# Mutating a minibinder against an Actinomycetes DUF7674 protein

A helical histidine, flanked by proline and valine, marks the binding site on this DUF7674 domain-containing protein from Actinomycetes. A 93-residue minibinder meets the site with its first and third helices. All structures here are computer models, and all outcomes are predictions drawn from them, not measurements.

Target sequence: MTTPGVPPTDGTTPQPPAPGAPGGSAPAPAASPDVRFVEELVAELPGFADAYEAHVFNENGVLPHVFFMDVVEETVQAFLGEESDVPDWRRTLDFLEERTGSDTPEVQAVIVTSFLNDLPYPGQPGHDIVRHLPPRMAATFSRIRPKG

Starting binder: MDLRREPKRFYDEFFTILEQVDRDEFRAFLEDFLDEFLDLLVEVADDEDEIDEAFDRFVIFIDYLFSYYGIPFDEDELRDFLQERFERAKEER

Computed backbone of the complex, before any changes:
Amino acid sequence: MTTPGVPPTDGTTPQPPAPGAPGGSAPAPAASPDVRFVEELVAELPGFADAYEAHVFNENGVLPHVFFMDVVEETVQAFLGEESDVPDWRRTLDFLEERTGSDTPEVQAVIVTSFLNDLPYPGQPGHDIVRHLPPRMAATFSRIRPKG
Amino acid sequence: MDLRREPKRFYDEFFTILEQVDRDEFRAFLEDFLDEFLDLLVEVADDEDEIDEAFDRFVIFIDYLFSYYGIPFDEDELRDFLQERFERAKEER
């Protein structure tokens, strides 16, 4: 009588993901550029996979600006040396730097408003990470937060 | 519950709706979005520091978006506008 089907996954933005999956998978609907950006991040930096899976479960899909709350937190935790199972913060900064200044406004909005602007403020733990921003992110950060 | 999370949901919704709005309707859309954002902020934020931080983040969001689309924008005027609308929203509650 009881089937173990779990109906809470009826959202339209489940991530399919498996790198190396055969091309025979059913195609997901085309994701918006910012959702694809999140999926690229997780594929490149699998240390975000646990946060990504929890996010998709909780949100029934991908909300990039919300997900980037976890990205900032884990990046700052890695910078402070507080967690060993979060992604390498330098690799995360490099990933974001490579995409800073792209002509994709949805992606730029996530990087600028939900990563750079959400980095710790002066006096908060981890603020020193701003001194390690690569060049394009550093220029953008200086424009949006001139006092640090 | 998570007061920082609710504004972030609003940013994600904004981009979804923006792609559907004609440029001739952009100002009216922005004013409606702003009213909804301020109503949310009044409902979820508990102190002035949280409100000031939300204003700073929102101004940066709008400034970046307007610069990208080539829409003229004065940051000080937006901040004054947000403050006035926020005070009105507080009084209506």

Each variant is built on and compared with the incumbent, the best design so far. Mutations are always in the binder, and target residues are marked as such.

## I60L, F61K, Y69F

In helix 3, I60 rests on target N117 and I144, F61 on target T113, and Y69 has no steady partner. Is this variant a predicted gain, loss or neutral change?

A loss. No reliable complex emerges, perhaps because lysine brings a charge where a ring packed.

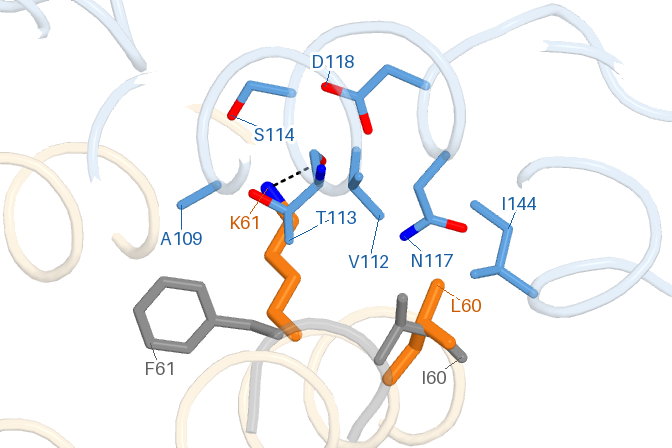
F61K and I60L near target T113, N117 and I144, with old side chains gray, new ones orange and target residues blue. Here and below, any dashes link polar atoms that lie close in one sampled model; some don't hold up in repeat predictions, and the text doesn't count them.

## Y11F, E53Q, R57Q

Y11, in helix 1, lies against target H65. In helix 3, E53 lacks lasting contacts and R57 forms a salt bridge with target D118. Do these mutations weaken or strengthen the modelled association?

They strengthen it, giving a new incumbent. F11 still covers target H65, so the hydroxyl seems dispensable. Q57 only grazes target N117 and D118, and D63 loses its bridge to target R143. The contacts do not explain the gain.

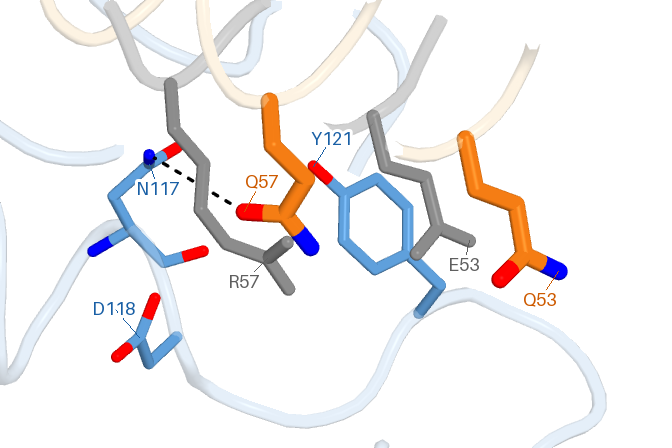
R57Q and E53Q with target N117, D118 and Y121.

## K8A, E19V, I60S

K8, in helix 1, lies across target H65, V66 and M69, hydrogen-bonds to target T113 and S114, and pairs with target D118. E19 sits near the like-charged target E106, and I60 meets target N117 and I144. Is predicted binding lost?

Yes, it declines sharply, with no dependable pose. Trimming two interface side chains together may remove too much.

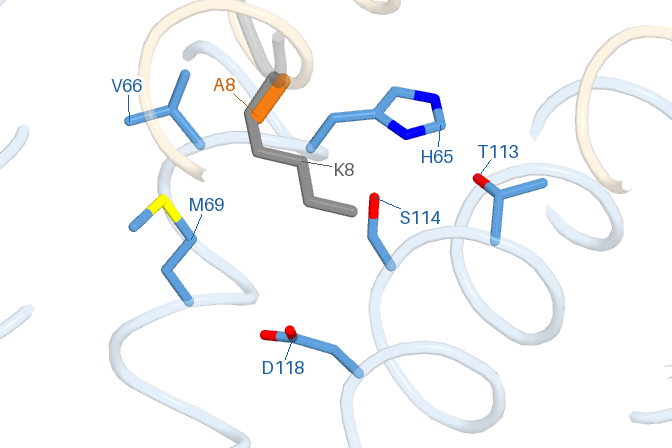
K8A with target H65, V66, M69 and D118.

## K8A, F58M, I60S

K8 and I60 have those same partners, while F58 has no steady one. Is the expected effect on affinity positive, negative or null?

Strongly negative, again without a credible complex. Suspicion falls on the shared mutations, though neither is tested alone.

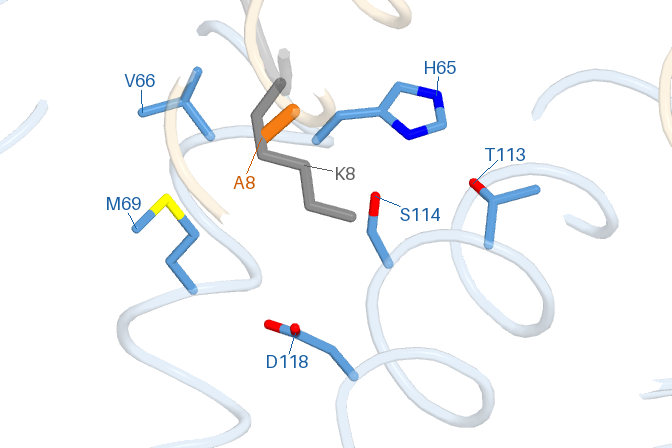
K8A beside target T113, S114 and D118.

## K8I, Q57T, S67D

K8 bridges to target D118, Q57 brushes target N117 and D118, and S67 skims target R143. Does the model call this a gain, a loss or neutral?

Neutral, so the incumbent stays. I8 packs against target H65, M69 and D118, T57 hydrogen-bonds to target N117, and D67 finds no partner. R5 and R9 release target E59, and R5 pairs with target E73 instead. New contacts plausibly offset lost ones.

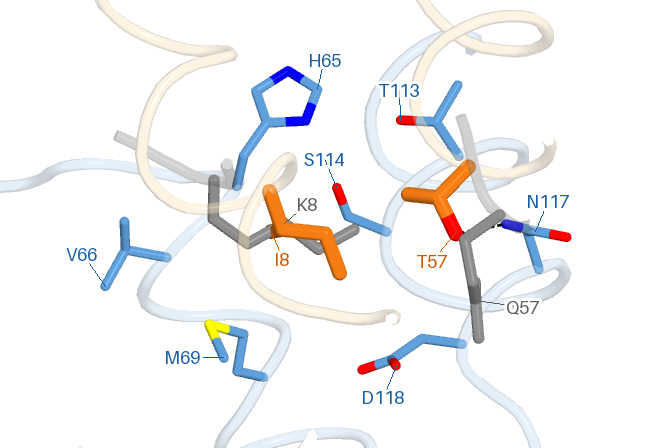
K8I and Q57T with target H65, M69, N117 and D118.

## R4I, K8R, Q57L

R4 lightly touches target M69, K8 reaches target S114 and D118, and Q57 grazes target N117 and D118. Is the association predicted to weaken or strengthen?

It weakens greatly, and no pose is trustworthy. Keeping a positive charge at position 8 does not suffice here, and arginine may fit poorly.

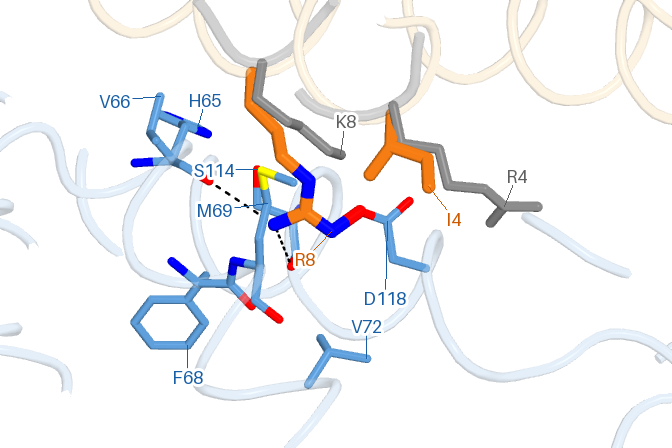
K8R and R4I with target M69, S114 and D118.

## I60D, Y64E, Y68H

Along helix 3, I60 contacts target N117 and I144, Y64 target V112, and Y68 target P105. Is binding lost in the model?

Yes, heavily, with no convincing complex. Carboxylates are costly to bury, which probably matters against this largely nonpolar patch.

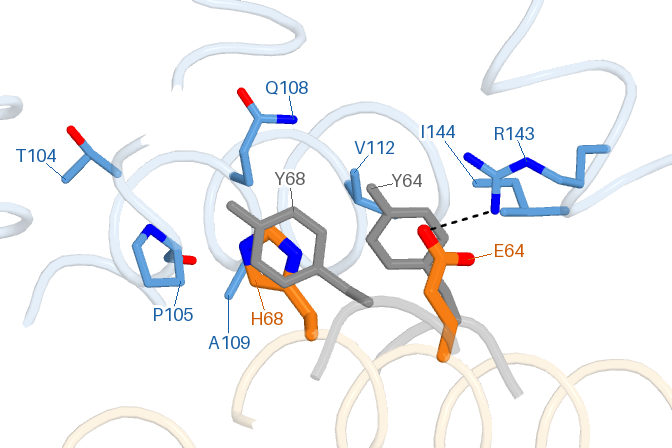
Y64E and Y68H with target P105, V112 and I144.

## K8N, R9K, F61M

K8 pairs with target D118, R9 with target E59 while leaning on target V66, and F61 rests on target T113. Is the predicted effect on affinity positive, negative or null?

Very negative. Asparagine may be too short and polar to replace lysine, but without a reliable pose the cause stays open.

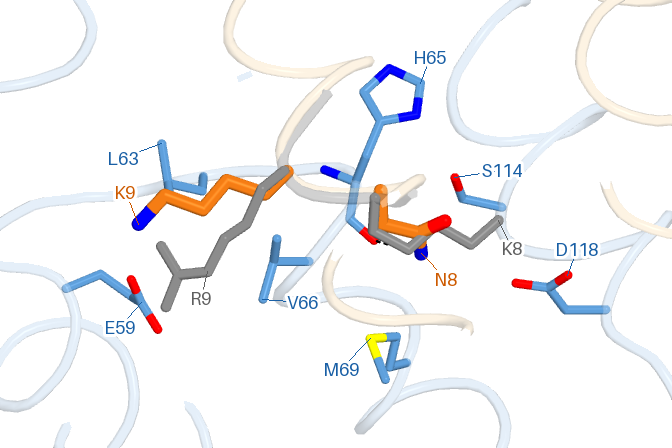
K8N and R9K with target E59, V66 and D118.

## R4Q, F15H, Y69F

R4 brushes target M69, F15 in helix 1 sits on target A109, and Y69 now meets target P105. Is the prediction gain, loss or neutral?

Loss, and the binder shifts. Q4 still brushes target M69, H15 turns to target E106, and F69 loses contact. The more polar histidine may suit the alanine surface less well.

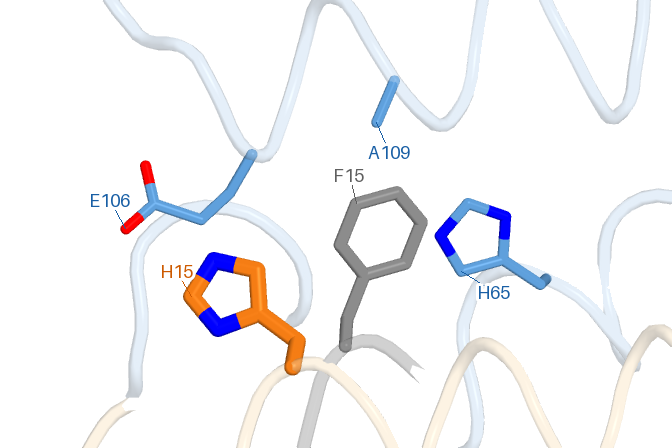
F15H with target H65, E106 and A109.

## R9L, Y64V, Y68H

R9 engages target E59 and V66, Y64 target V112, and Y68 target P105. Does this variant weaken or strengthen the computed association?

It strengthens it and becomes the incumbent. L9 gives up the salt bridge but keeps target V66. V64 nestles among target Q108, A109 and V112, and H68 meets target D103 and P105. Compact valine may let the helix seat more snugly, as I60 and F11 now reach target T113.

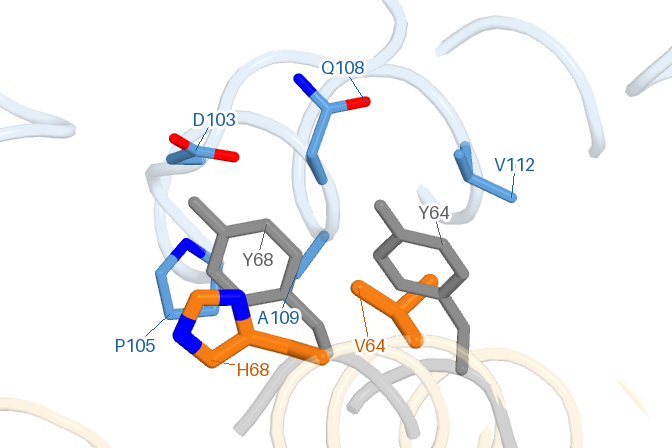
Y64V and Y68H with target D103, P105, A109 and V112, the old binder laid onto the new pose.

## R4Y, F61Y, V64A

R4 skims target M69, F61 now lies on target H65 and A109, and V64 on target Q108, A109 and V112. Is predicted binding lost?

Yes, by a wide margin, and the pose moves. Y4 has no partner, Y61 meets target T113, A64 scarcely reaches target A109, and H68 loses its contacts. Alanine is likely too small for valine's place.

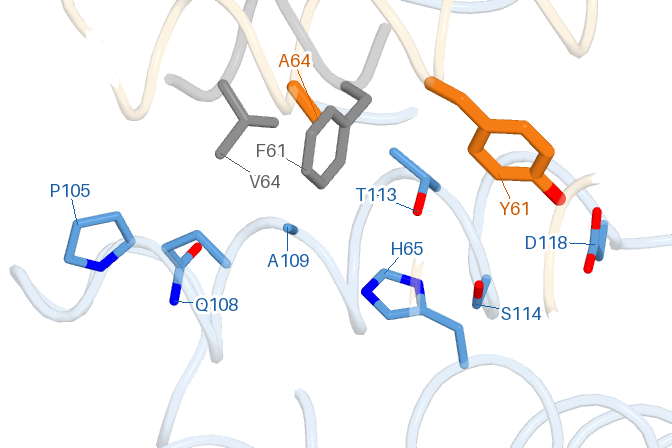
F61Y and V64A with target H65, A109 and T113.

## D2H, D12A, Y69H

D2, in a loop, grazes target M69, and Y69 grazes target P105. D12, in helix 1, packs against target L63, P64 and H65 and hydrogen-bonds to the backbone of target H65 and V66, despite nearby target D34. Is the modelled effect on affinity positive, negative or null?

Strongly negative, with no dependable complex. Alanine's side chain cannot accept those hydrogen bonds, the likeliest cause.

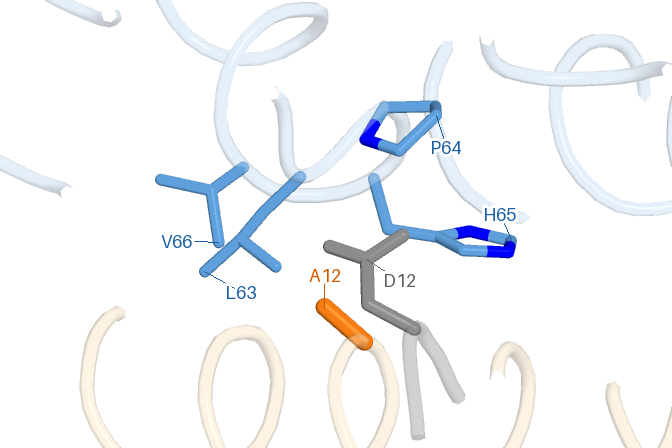
D12A with target L63, P64, H65 and V66.

## F11M, D12E

F11 covers target H65 and T113, and D12 holds the backbone of target H65 and V66. Is this a computed gain, loss or neutral change?

A loss. M11 keeps the same partners, but E12 loses target P64 and the bond to target V66. Glutamate appears too long.

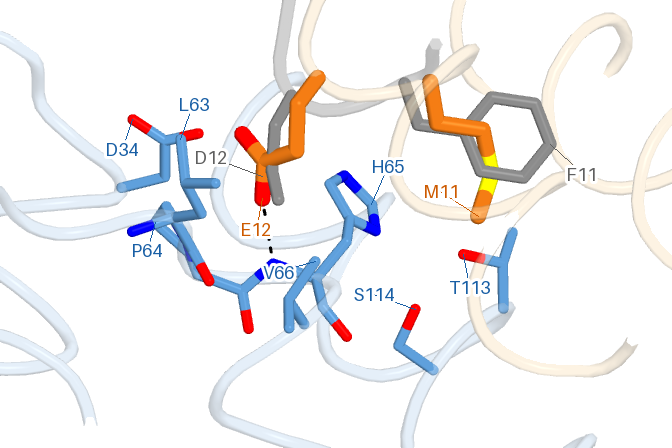
D12E and F11M with target P64, H65, V66 and T113.

## I60S, D63E

I60 now packs against target V112, T113 and N117, and D63 again pairs with target R143. Does the predicted association weaken or strengthen?

It strengthens, and this variant takes over. S60 hydrogen-bonds to target T113 and touches target I144, while the longer E63 both pairs with and lies along target R143. F61's backbone bonds to target T113, and Q53 and D56 engage target Y121. Serine may allow a closer approach, although it also appeared in losing combinations.

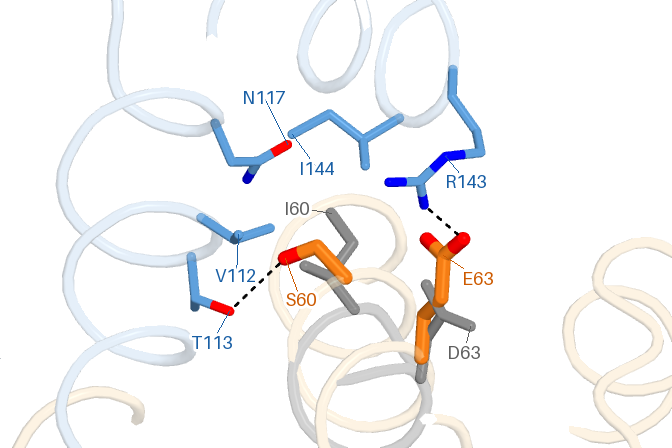
I60S and D63E with target T113, R143 and I144.

## K8M, D12E

K8 bonds to target S114 and D118, and D12 to the backbone of target H65 and V66. Is binding expected to be lost?

Yes, severely, and no credible pose remains. Losing lysine's charge may compound glutamate's poor fit.

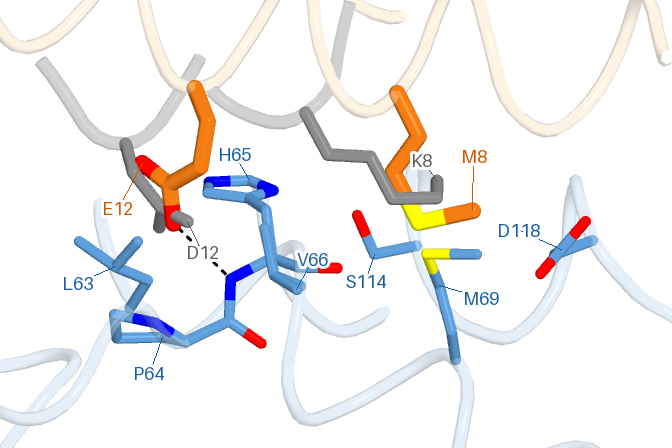
K8M and D12E with target H65, V66 and D118.

## K8Q, D12S, S60T

K8 and D12 make those same bonds, and S60 engages target T113 and I144. Is the computed effect on affinity positive, negative or null?

Markedly negative. Q8 only packs, and S12 misses the backbone of target V66. T60 bonds to target N117 instead, and F61's backbone bond disappears. R4 picks up target D118, apparently too little compensation.

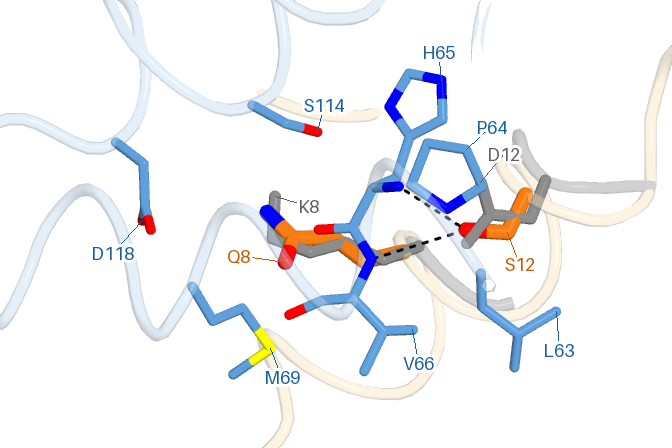
K8Q and D12S with target H65, V66, S114 and D118.

## D56H, S60H

D56 hydrogen-bonds to target Y121, and S60 to target T113. Does the model give a gain, a loss or neither?

A large loss, with a shifted pose. H56 has no partner, H60 keeps only target I144, and F61's backbone bond breaks. The bulky rings may push helix 3 away.

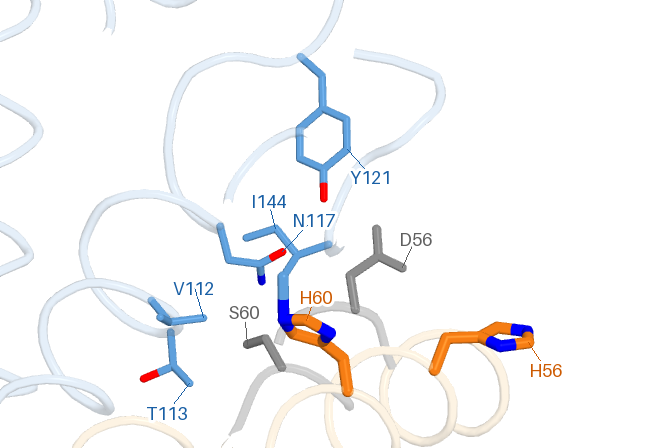
S60H and D56H with target T113, Y121 and I144.

## R4K, K8A, A28P

R4 rests on target M69, K8 spans target H65, V66, M69, S114 and D118, and A28 in helix 2 has no steady target contact. Do these mutations weaken or strengthen the predicted association?

They strengthen it and are kept. A8 still touches target H65 and V66, K4 takes over the salt bridge with target D118, and P28 stays off the interface. That handover may explain why K8A, previously seen only in losing variants, is tolerated here.

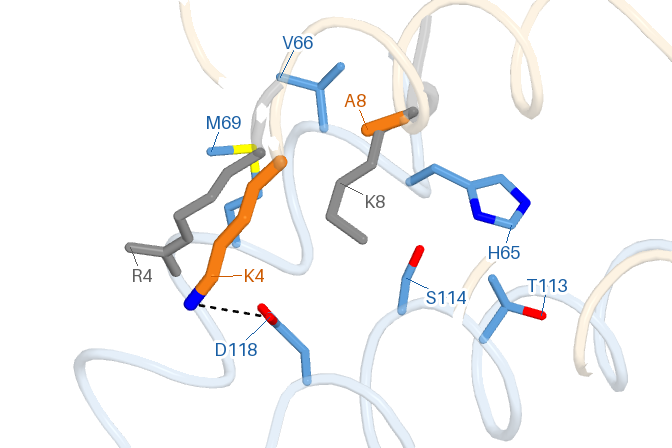
K8A and R4K with target H65, V66, M69 and D118.

## What this target wants

This last incumbent is the overall best, with a confidently modelled interface and far better predicted binding than the start. It carries R4K, K8A, R9L, Y11F, A28P, E53Q, R57Q, I60S, D63E, Y64V and Y68H.

Final binder: MDLKREPALFFDEFFTILEQVDRDEFRPFLEDFLDEFLDLLVEVADDEDEIDQAFDQFVSFIEVLFSHYGIPFDEDELRDFLQERFERAKEER

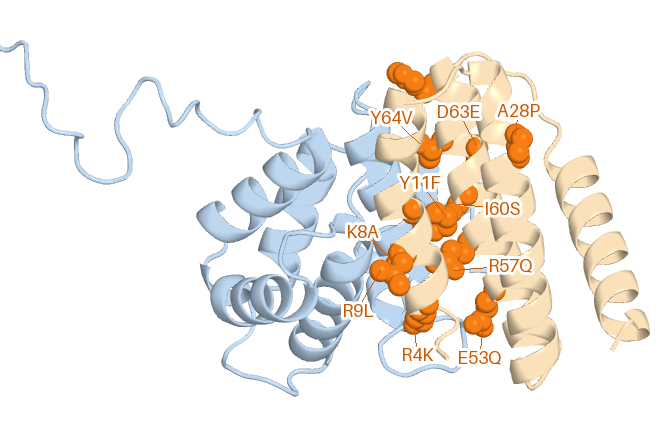
The final complex, with the target pale blue, the binder pale orange and side chains that differ from the start as orange spheres.

Mutations came in groups, so individual roles are inferred. On helix 1, the predictions favor aspartate at 12 against the backbone of target H65 and V66; every variant replacing it does worse. They favor nonpolar packing around it, with F11 on target H65, L9 on target V66 and F15 on target A109. Lysine at 4 or 8 suits target D118, and R5 pairs with target E59.

On helix 3, they favor a small hydroxyl at 60 for target T113, phenylalanine at 61, and valine at 64 against target A109 and V112. Acids at 56 and 63 meet target Y121 and R143, and H68 rests on target P105.

They disfavor variants that put charges at 60, 61 or 64, histidine at 15 or 60, or alanine at 64, and most that replace K8 without another lysine to reach target D118.